# Nanobody mutations at the LSm4 interface

The target was U6 snRNA-associated Sm-like protein LSm4, from Basidiomycota.

Target sequence: MTVLTLIEERGRAQLVELKNGETFNGHLVACDNFMNLTIKEVYQTSADGERFWKLPEAYIRGNNIKYIRVAEQ

Starting nanobody, numbered sequentially: QVKLQESGGGLVQPGESLTLSCAVSVRDFSAYRMGWYRQAPGKQREMVASITLFGVTYYLDSVKGRFTVSRDNTKNTVKLQMNSLKPEDTAIYYCNAKLLEDGEQVAYWGQGTQVTVSS

The predicted pose of the binder on its target:
């Protein structure tokens, strides 16, 4: 169910927070049945919010995800 | 050339509120991560609040629930709403702007504004 919702959000900006508190902001490219995500044009932010990095692409394992939020509707 | 100007500091009593504002002179404000840091005499500078270019906020534990950071990308401003102020919040507050240039984090700082909470 949530996988189908995420497939419809491809290309839109997403905020992904991991269980360790790091966040990833980027555009969802792919999502599999285990909620493993491929996101592009990614800004990664440390858990304390003080450091950040730009990545061309990130693969995020679904079991590390705390929540996902679409940045804009 | 990046220029940051803080305002809104002052002397208040415990329990009162203040709003700090930071005016930012840059070409593409929406690309910057903004933040507020503070430094009390004899202490290390510490992050109080920050807000990413996507609107995600971070707070120092001791101010969480009392302080709110916000940004207005149309006015190139960042604000810090400080409620329920305590004497421990007395410090110089600095506006901070960060972005990535060639993969490297670059930071710019304002001159600071004094907040004093009387005991």
């Amino acid at each position: 169910m949530t996988v189908l919702t995420l497939i419809e959000e491809r290309g839109r900006a997403q905020l992904v927070e991991l269980k360790n508190g790091e966040t990833f902001n980027g555009h969802l490219v792919a999502c599999d049945n285990f909620m493993n995500l491929t996101i592009k044009e990614v800004y990664q932010t440390s858990a304390d919010g003080e450091r950040f990095w730009k990545l061309p692409e990130a693969y995020i394992r679904g079991n590390n995800i705390k929540y996902i939020r679409v940045a804009e509707q | 050339q990046v220029k940051l100007q803080e305002s809104g500091g002052g002397l208040v009593q415990p329990g009162e509120s203040l709003t700090l504002s930071c005016a930012v002179s840059v070409r593409d404000f929406s690309a910057y991560r903004m933040g507020w840091y503070r430094q009390a005499p004899g202490k290390q500078r510490e992050m109080v609040a920050s807000i990413t270019l996507f609107g995600v906020t971070y707070y120092l534990d001791s101010v969480k629930g009392r302080f709110t950071v916000s940004r207005d990308n149309t006015k190139n401003t960042v604000k810090l709403q400080m409620n329920s102020l305590k004497p421990e919040d007395t410090a110089i507050y600095y506006c901070n702007a960060k972005l990535l240039e060639d993969g490297e984090q670059v930071a710019y700082w304002g001159q600071g504004t004094q907040v004093t909470v009387s005991s």

All structures and binding outcomes here were predicted computationally, and none was measured in an experiment.

## CDR3 and the surface around target Phe52

The first variant, L99M in CDR3, was predicted to be neutral, and the starting design remained the baseline. Binder Leu99 had only grazed target Phe52, so it probably had little to lose, although the methionine variant could not be placed reliably.

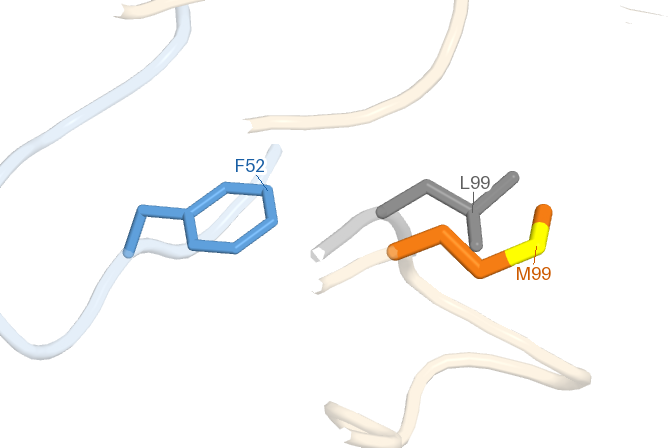
L99M beside target Phe52, with the old side chain gray, the new one orange and target residues blue. Here and below, any dashes link polar atoms that lie close in one sampled model; the discussion ignores those that don't recur across predictions.

L99V also left computed binding about level and was not kept. Valine was as marginal a neighbor of target Phe52 as leucine. Binder Tyr37 gained packing against target Glu50, and binder Lys98 a salt bridge to it, without evident benefit.

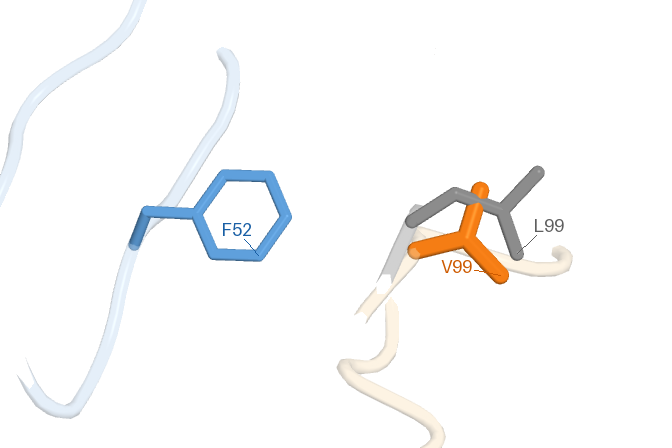
L99V near target Phe52.

Y58E in CDR2, combined with L100F in CDR3, scored below the baseline. Binder Tyr58 had hydrogen-bonded to target Thr23 and rested against Thr45 and Gly49, while binder Leu100 had lain against target Tyr43, Phe52, Trp53 and Lys54. No dependable pose emerged, and either the new charge or the bulkier ring could have been responsible.

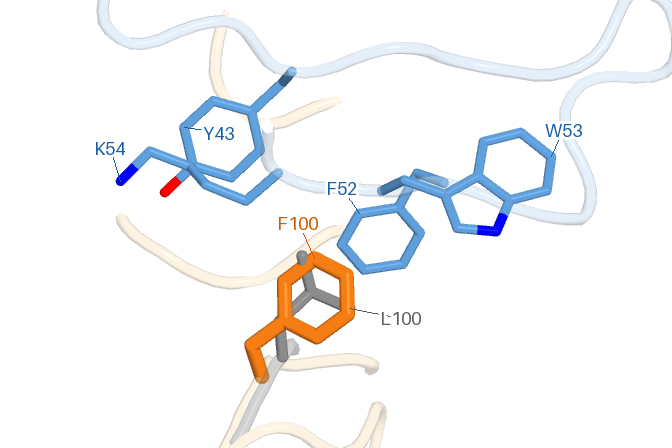
L100F laid onto the baseline pose, with target Tyr43, Phe52, Trp53 and Lys54.

With L99P, computed binding went down and the pose became uncertain. Since methionine and valine were tolerated at this position, which hardly met the target, the likely cause was proline's restricted backbone distorting CDR3.

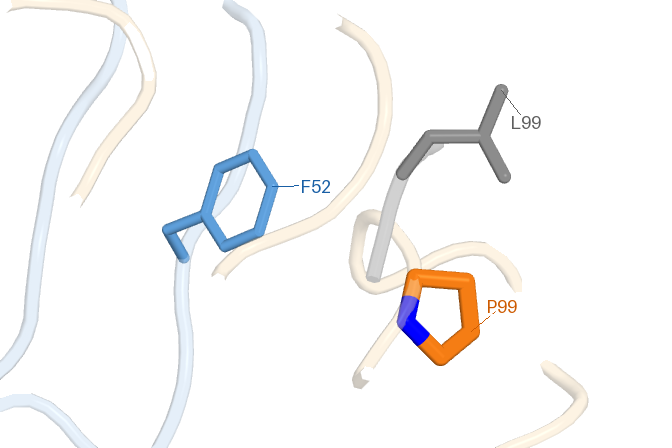
L99P next to target Phe52.

R33I in CDR1, together with V106Q in CDR3, gave a poorer predicted binder with no reliable placement. Binder Arg33 had packed against target Thr45 and Phe52 and hydrogen-bonded to Thr45, a bond isoleucine's side chain cannot make. Binder Val106 had no consistent target contact, but its share of the effect was not isolated.

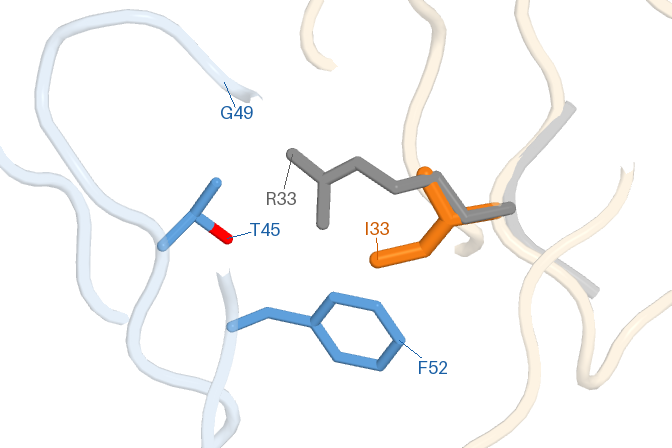
R33I with target Thr45, Gly49 and Phe52.

## CDR1 and CDR2 along the target's strands and loop

The CDR2 pair S50R and V56P scored above the baseline and replaced it. Binder Ser50 had only skimmed target Gly49, whereas arginine packed against Gly49 and Glu50, hydrogen-bonded to the Asp48 backbone and formed a salt bridge with Glu50. Binder Pro56 retained valine's contact with target Leu15 and may have stiffened CDR2. Binder Arg33 also traded its bond to target Thr45 for interactions with Glu50. This comparison alone could not credit either mutation.

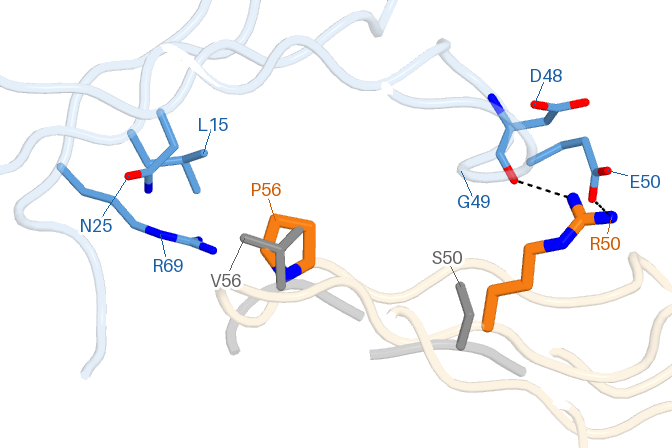
S50R and V56P with target Leu15, Asn25, Asp48, Gly49, Glu50 and Arg69.

Adding R33S and the CDR2 mutation F54Y raised computed binding, and both were carried forward. Binder Ser33 still touched target Phe52 but gave up arginine's bonds to the Gly49–Glu50 loop. Binder Phe54 had packed against target Asn25 and Tyr43. Tyrosine extended that packing to Leu15 and Thr23 and hydrogen-bonded to the side chains and backbones of Thr23 and Thr45, suggesting that its hydroxyl suited these polar groups. Meanwhile, binder Arg50 lost most of its hold on the target loop.

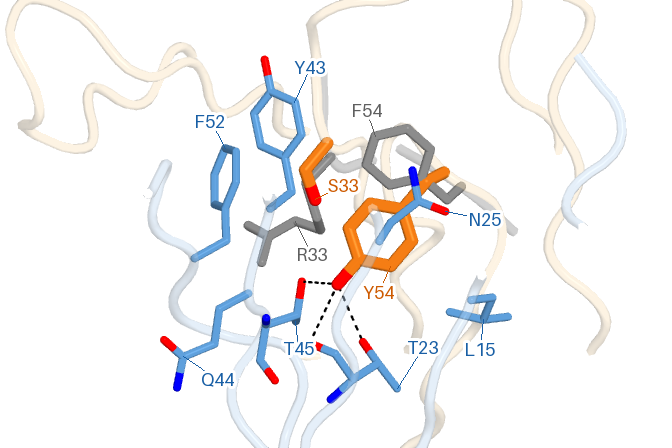
F54Y and R33S with target residues including Thr23, Tyr43, Thr45 and Phe52.

The predicted effect of Y58L with L100P was strongly negative, and no credible pose remained. Leucine could not reproduce binder Tyr58's hydrogen bond to target Thr23, and offered less surface to Thr45 and the Ala47–Gly49 loop. Proline at binder position 100 removed the leucine from the target's aromatic patch and may also have bent CDR3. Their effects were not separated.

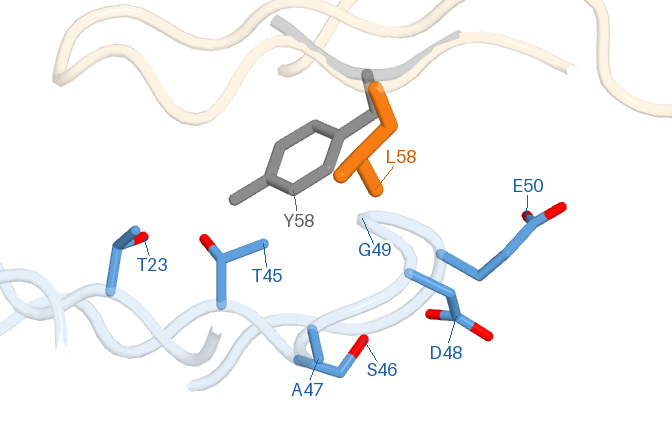
Y58L laid onto the baseline pose, with target Thr23 and the stretch from Thr45 to Glu50.

S33M scored about even with the baseline, so serine stayed. Like serine, methionine packed only against target Phe52. Binder Arg50 gained a hydrogen bond to the target Gly49 backbone, but binder Tyr37 and Met47 lost packing on target Glu50, and binder Lys98 on target Phe52. These changes may have cancelled out.

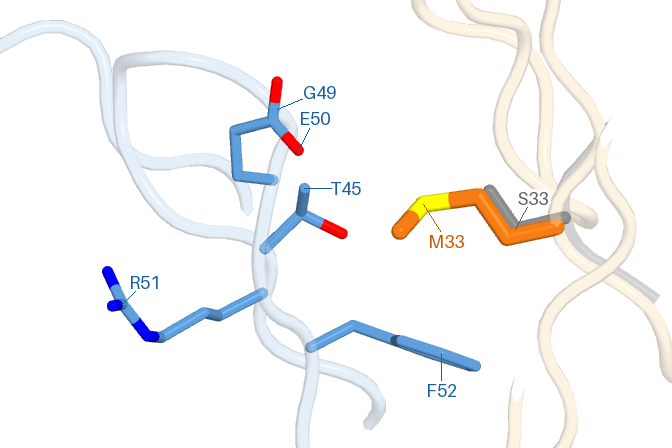
S33M with target Thr45 and Gly49 through Phe52.

S33I paired with the CDR2 mutation L53I was predicted to be highly deleterious, and the complex could not be modelled with confidence. Binder Ser33 had touched target Phe52, and binder Leu53 both Tyr43 and Phe52. Isoleucine branches close to the backbone and might have fitted badly against these rings at either position.

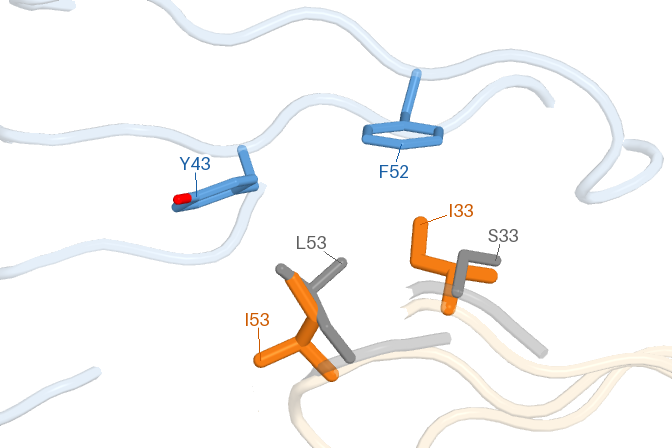
L53I and S33I beside target Tyr43 and Phe52.

Computed binding also fell steeply when L53I was combined with Q105R in CDR3, again without a trustworthy pose. Binder Gln105 had packed against target Phe52 and hydrogen-bonded to the Glu50 and Phe52 backbones, an arrangement a longer, charged arginine might not preserve. L53I, which altered the side chain against target Tyr43 and Phe52, was common to this variant and the previous one but was never tested alone.

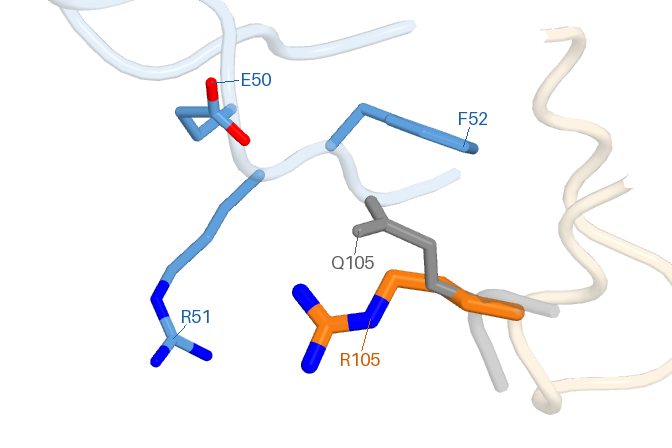
Q105R with target Glu50, Arg51 and Phe52.

The reversion R50S gave a better predicted binder and became the baseline. By then binder Arg50 only brushed target Gly49, while serine hydrogen-bonded to that residue's backbone. A small polar side chain apparently suited the loop in this setting, even though binder Lys98 lost its salt bridge and backbone bond to target Glu50. Of the earlier CDR2 pair, only Pro56 remained.

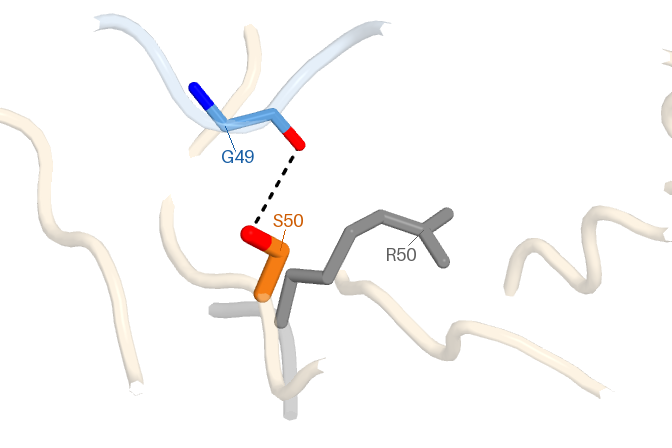
R50S next to target Gly49.

## The target's aromatic patch and neighboring threonines

L100E scored far below the baseline and yielded no convincing pose. Binder Leu100 had packed against target Tyr43, Phe52, Trp53 and Lys54. Placing a carboxylate on this largely aromatic surface probably sacrificed hydrophobic packing and cost more in desolvation than the lysine could repay.

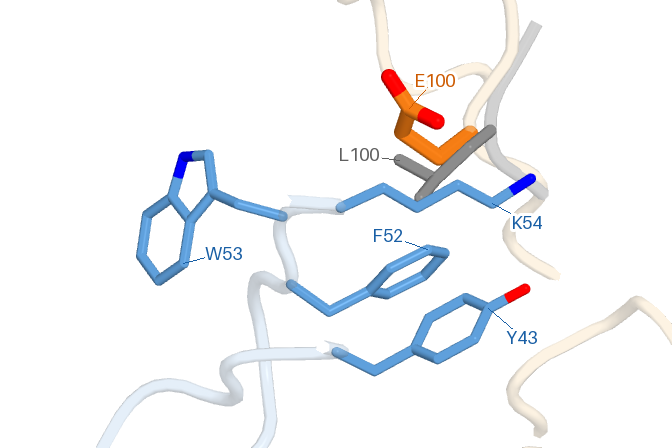
L100E with target Tyr43, Phe52, Trp53 and Lys54.

S33M with Y54F had a negative predicted effect. Binder Met33 reached target Glu50 and Arg51 as well as serine's partner, Phe52. Binder Phe54, however, kept only the packing against target Asn25 and Tyr43, losing tyrosine's Leu15 contact and all its interactions with Thr23 and Thr45.

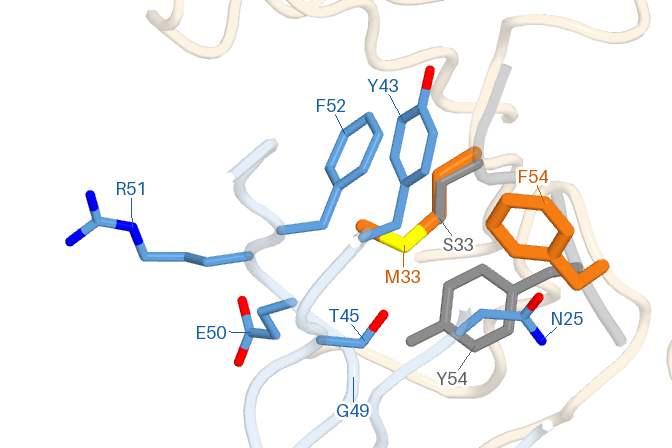
Y54F and S33M with target residues including Asn25, Tyr43, Thr45, Glu50 and Phe52.

S33M alone was predicted to be beneficial and entered the baseline. Methionine again spanned target Glu50, Arg51 and Phe52, and binder Lys98 regained its bond to the target Glu50 backbone. This variant differed from the preceding one only by binder Tyr54's hydroxyl, tying that earlier loss to Y54F. S33M had been neutral alongside binder Arg50, so the smaller Ser50 may have let it settle against the loop.

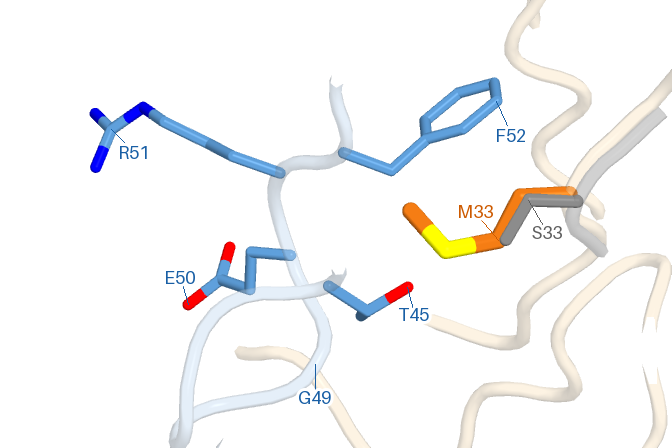
S33M with target Thr45, Gly49, Glu50, Arg51 and Phe52.

Y54S together with K98R in CDR3 sent computed binding sharply down and left the pose unresolved. Serine has a hydroxyl but lacks the ring and reach with which binder Tyr54 covered target Leu15, Thr23 through Asn25 and Tyr43 while bonding to both threonines. Arginine may also have disturbed binder Lys98's bond to the target Glu50 backbone, so the loss could not be assigned to one mutation.

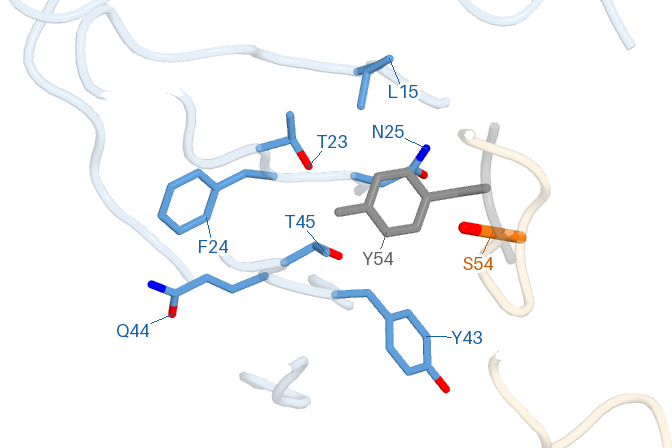
Y54S with target Leu15, Thr23 through Asn25 and Tyr43 through Thr45.

Restoring the original arginine through M33R produced a much poorer predicted binder. It hydrogen-bonded to target Thr45 and packed against Thr45 and Phe52, but abandoned methionine's contacts with Glu50 and Arg51. Binder Ser50, Thr52 and Leu53 lost their respective contacts with target Gly49, Thr45 and Tyr43, suggesting that arginine displaced CDR2 from this baseline's arrangement.

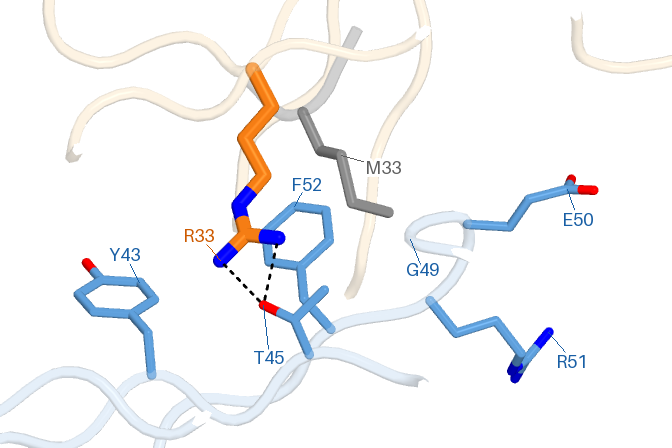
M33R with target Tyr43, Thr45 and Gly49 through Phe52.

L53Y with L99I was predicted to be strongly deleterious. Binder Ile99 grazed target Phe52 as leucine had, but binder Tyr53 made no lasting contact in place of leucine's packing against target Tyr43 and Phe52. Binder Tyr54 also lost its bonds to target Thr23, and binder Thr52 its contact with target Thr45. This pointed toward the larger ring unsettling CDR2, though L53Y was not isolated.

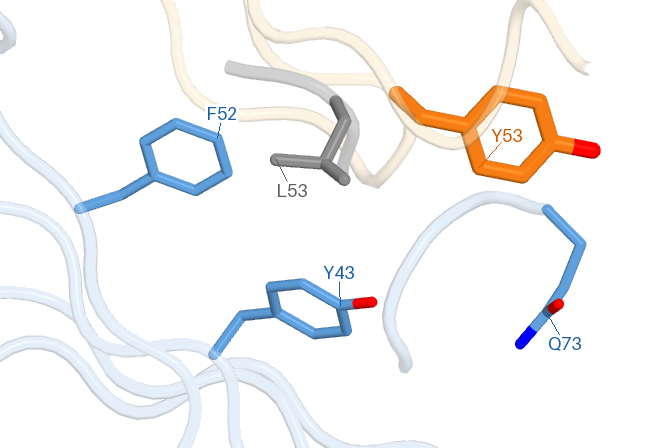
L53Y with target Tyr43, Phe52 and Gln73.

## The interface as a whole

The best design carried R33M, F54Y and V56P. It scored far above the starting nanobody and had a confidently modelled interface.

Final sequence: QVKLQESGGGLVQPGESLTLSCAVSVRDFSAYMMGWYRQAPGKQREMVASITLYGPTYYLDSVKGRFTVSRDNTKNTVKLQMNSLKPEDTAIYYCNAKLLEDGEQVAYWGQGTQVTVSS

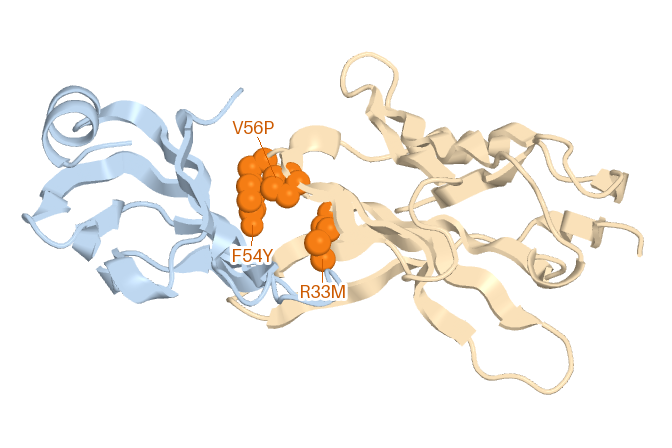
The final complex, with the target pale blue, the binder pale orange and side chains that differ from the start as orange spheres.

The predictions favored tyrosine at binder position 54, with a ring to pack against target Asn25 and Tyr43 and a hydroxyl to reach Thr23 and Thr45. Along the target loop they favored flexible, uncharged Met33 over Glu50 through Phe52, paired with small, polar Ser50 at Gly49. Binder Pro56 sat against target Leu15 and Thr23, though its individual contribution was not tested.

The favored design also kept binder Leu53 and Leu100 on the target's aromatic surface, Tyr58 across the loop, and Lys98 and Gln105 bonded to the target backbone. Apart from Leu100, these were changed only in pairs, so their requirements were less certain. Framework Tyr37 and Met47 met target Glu50, and binder position 99 tolerated methionine or valine.

The predictions argued against glutamate at binder position 100, proline at 99, removal of the Tyr54 hydroxyl, and arginine at 33 or 50 once Tyr54 was present. Overall, they favored close packing and uncharged hydrogen bonds over added salt bridges to target Glu50.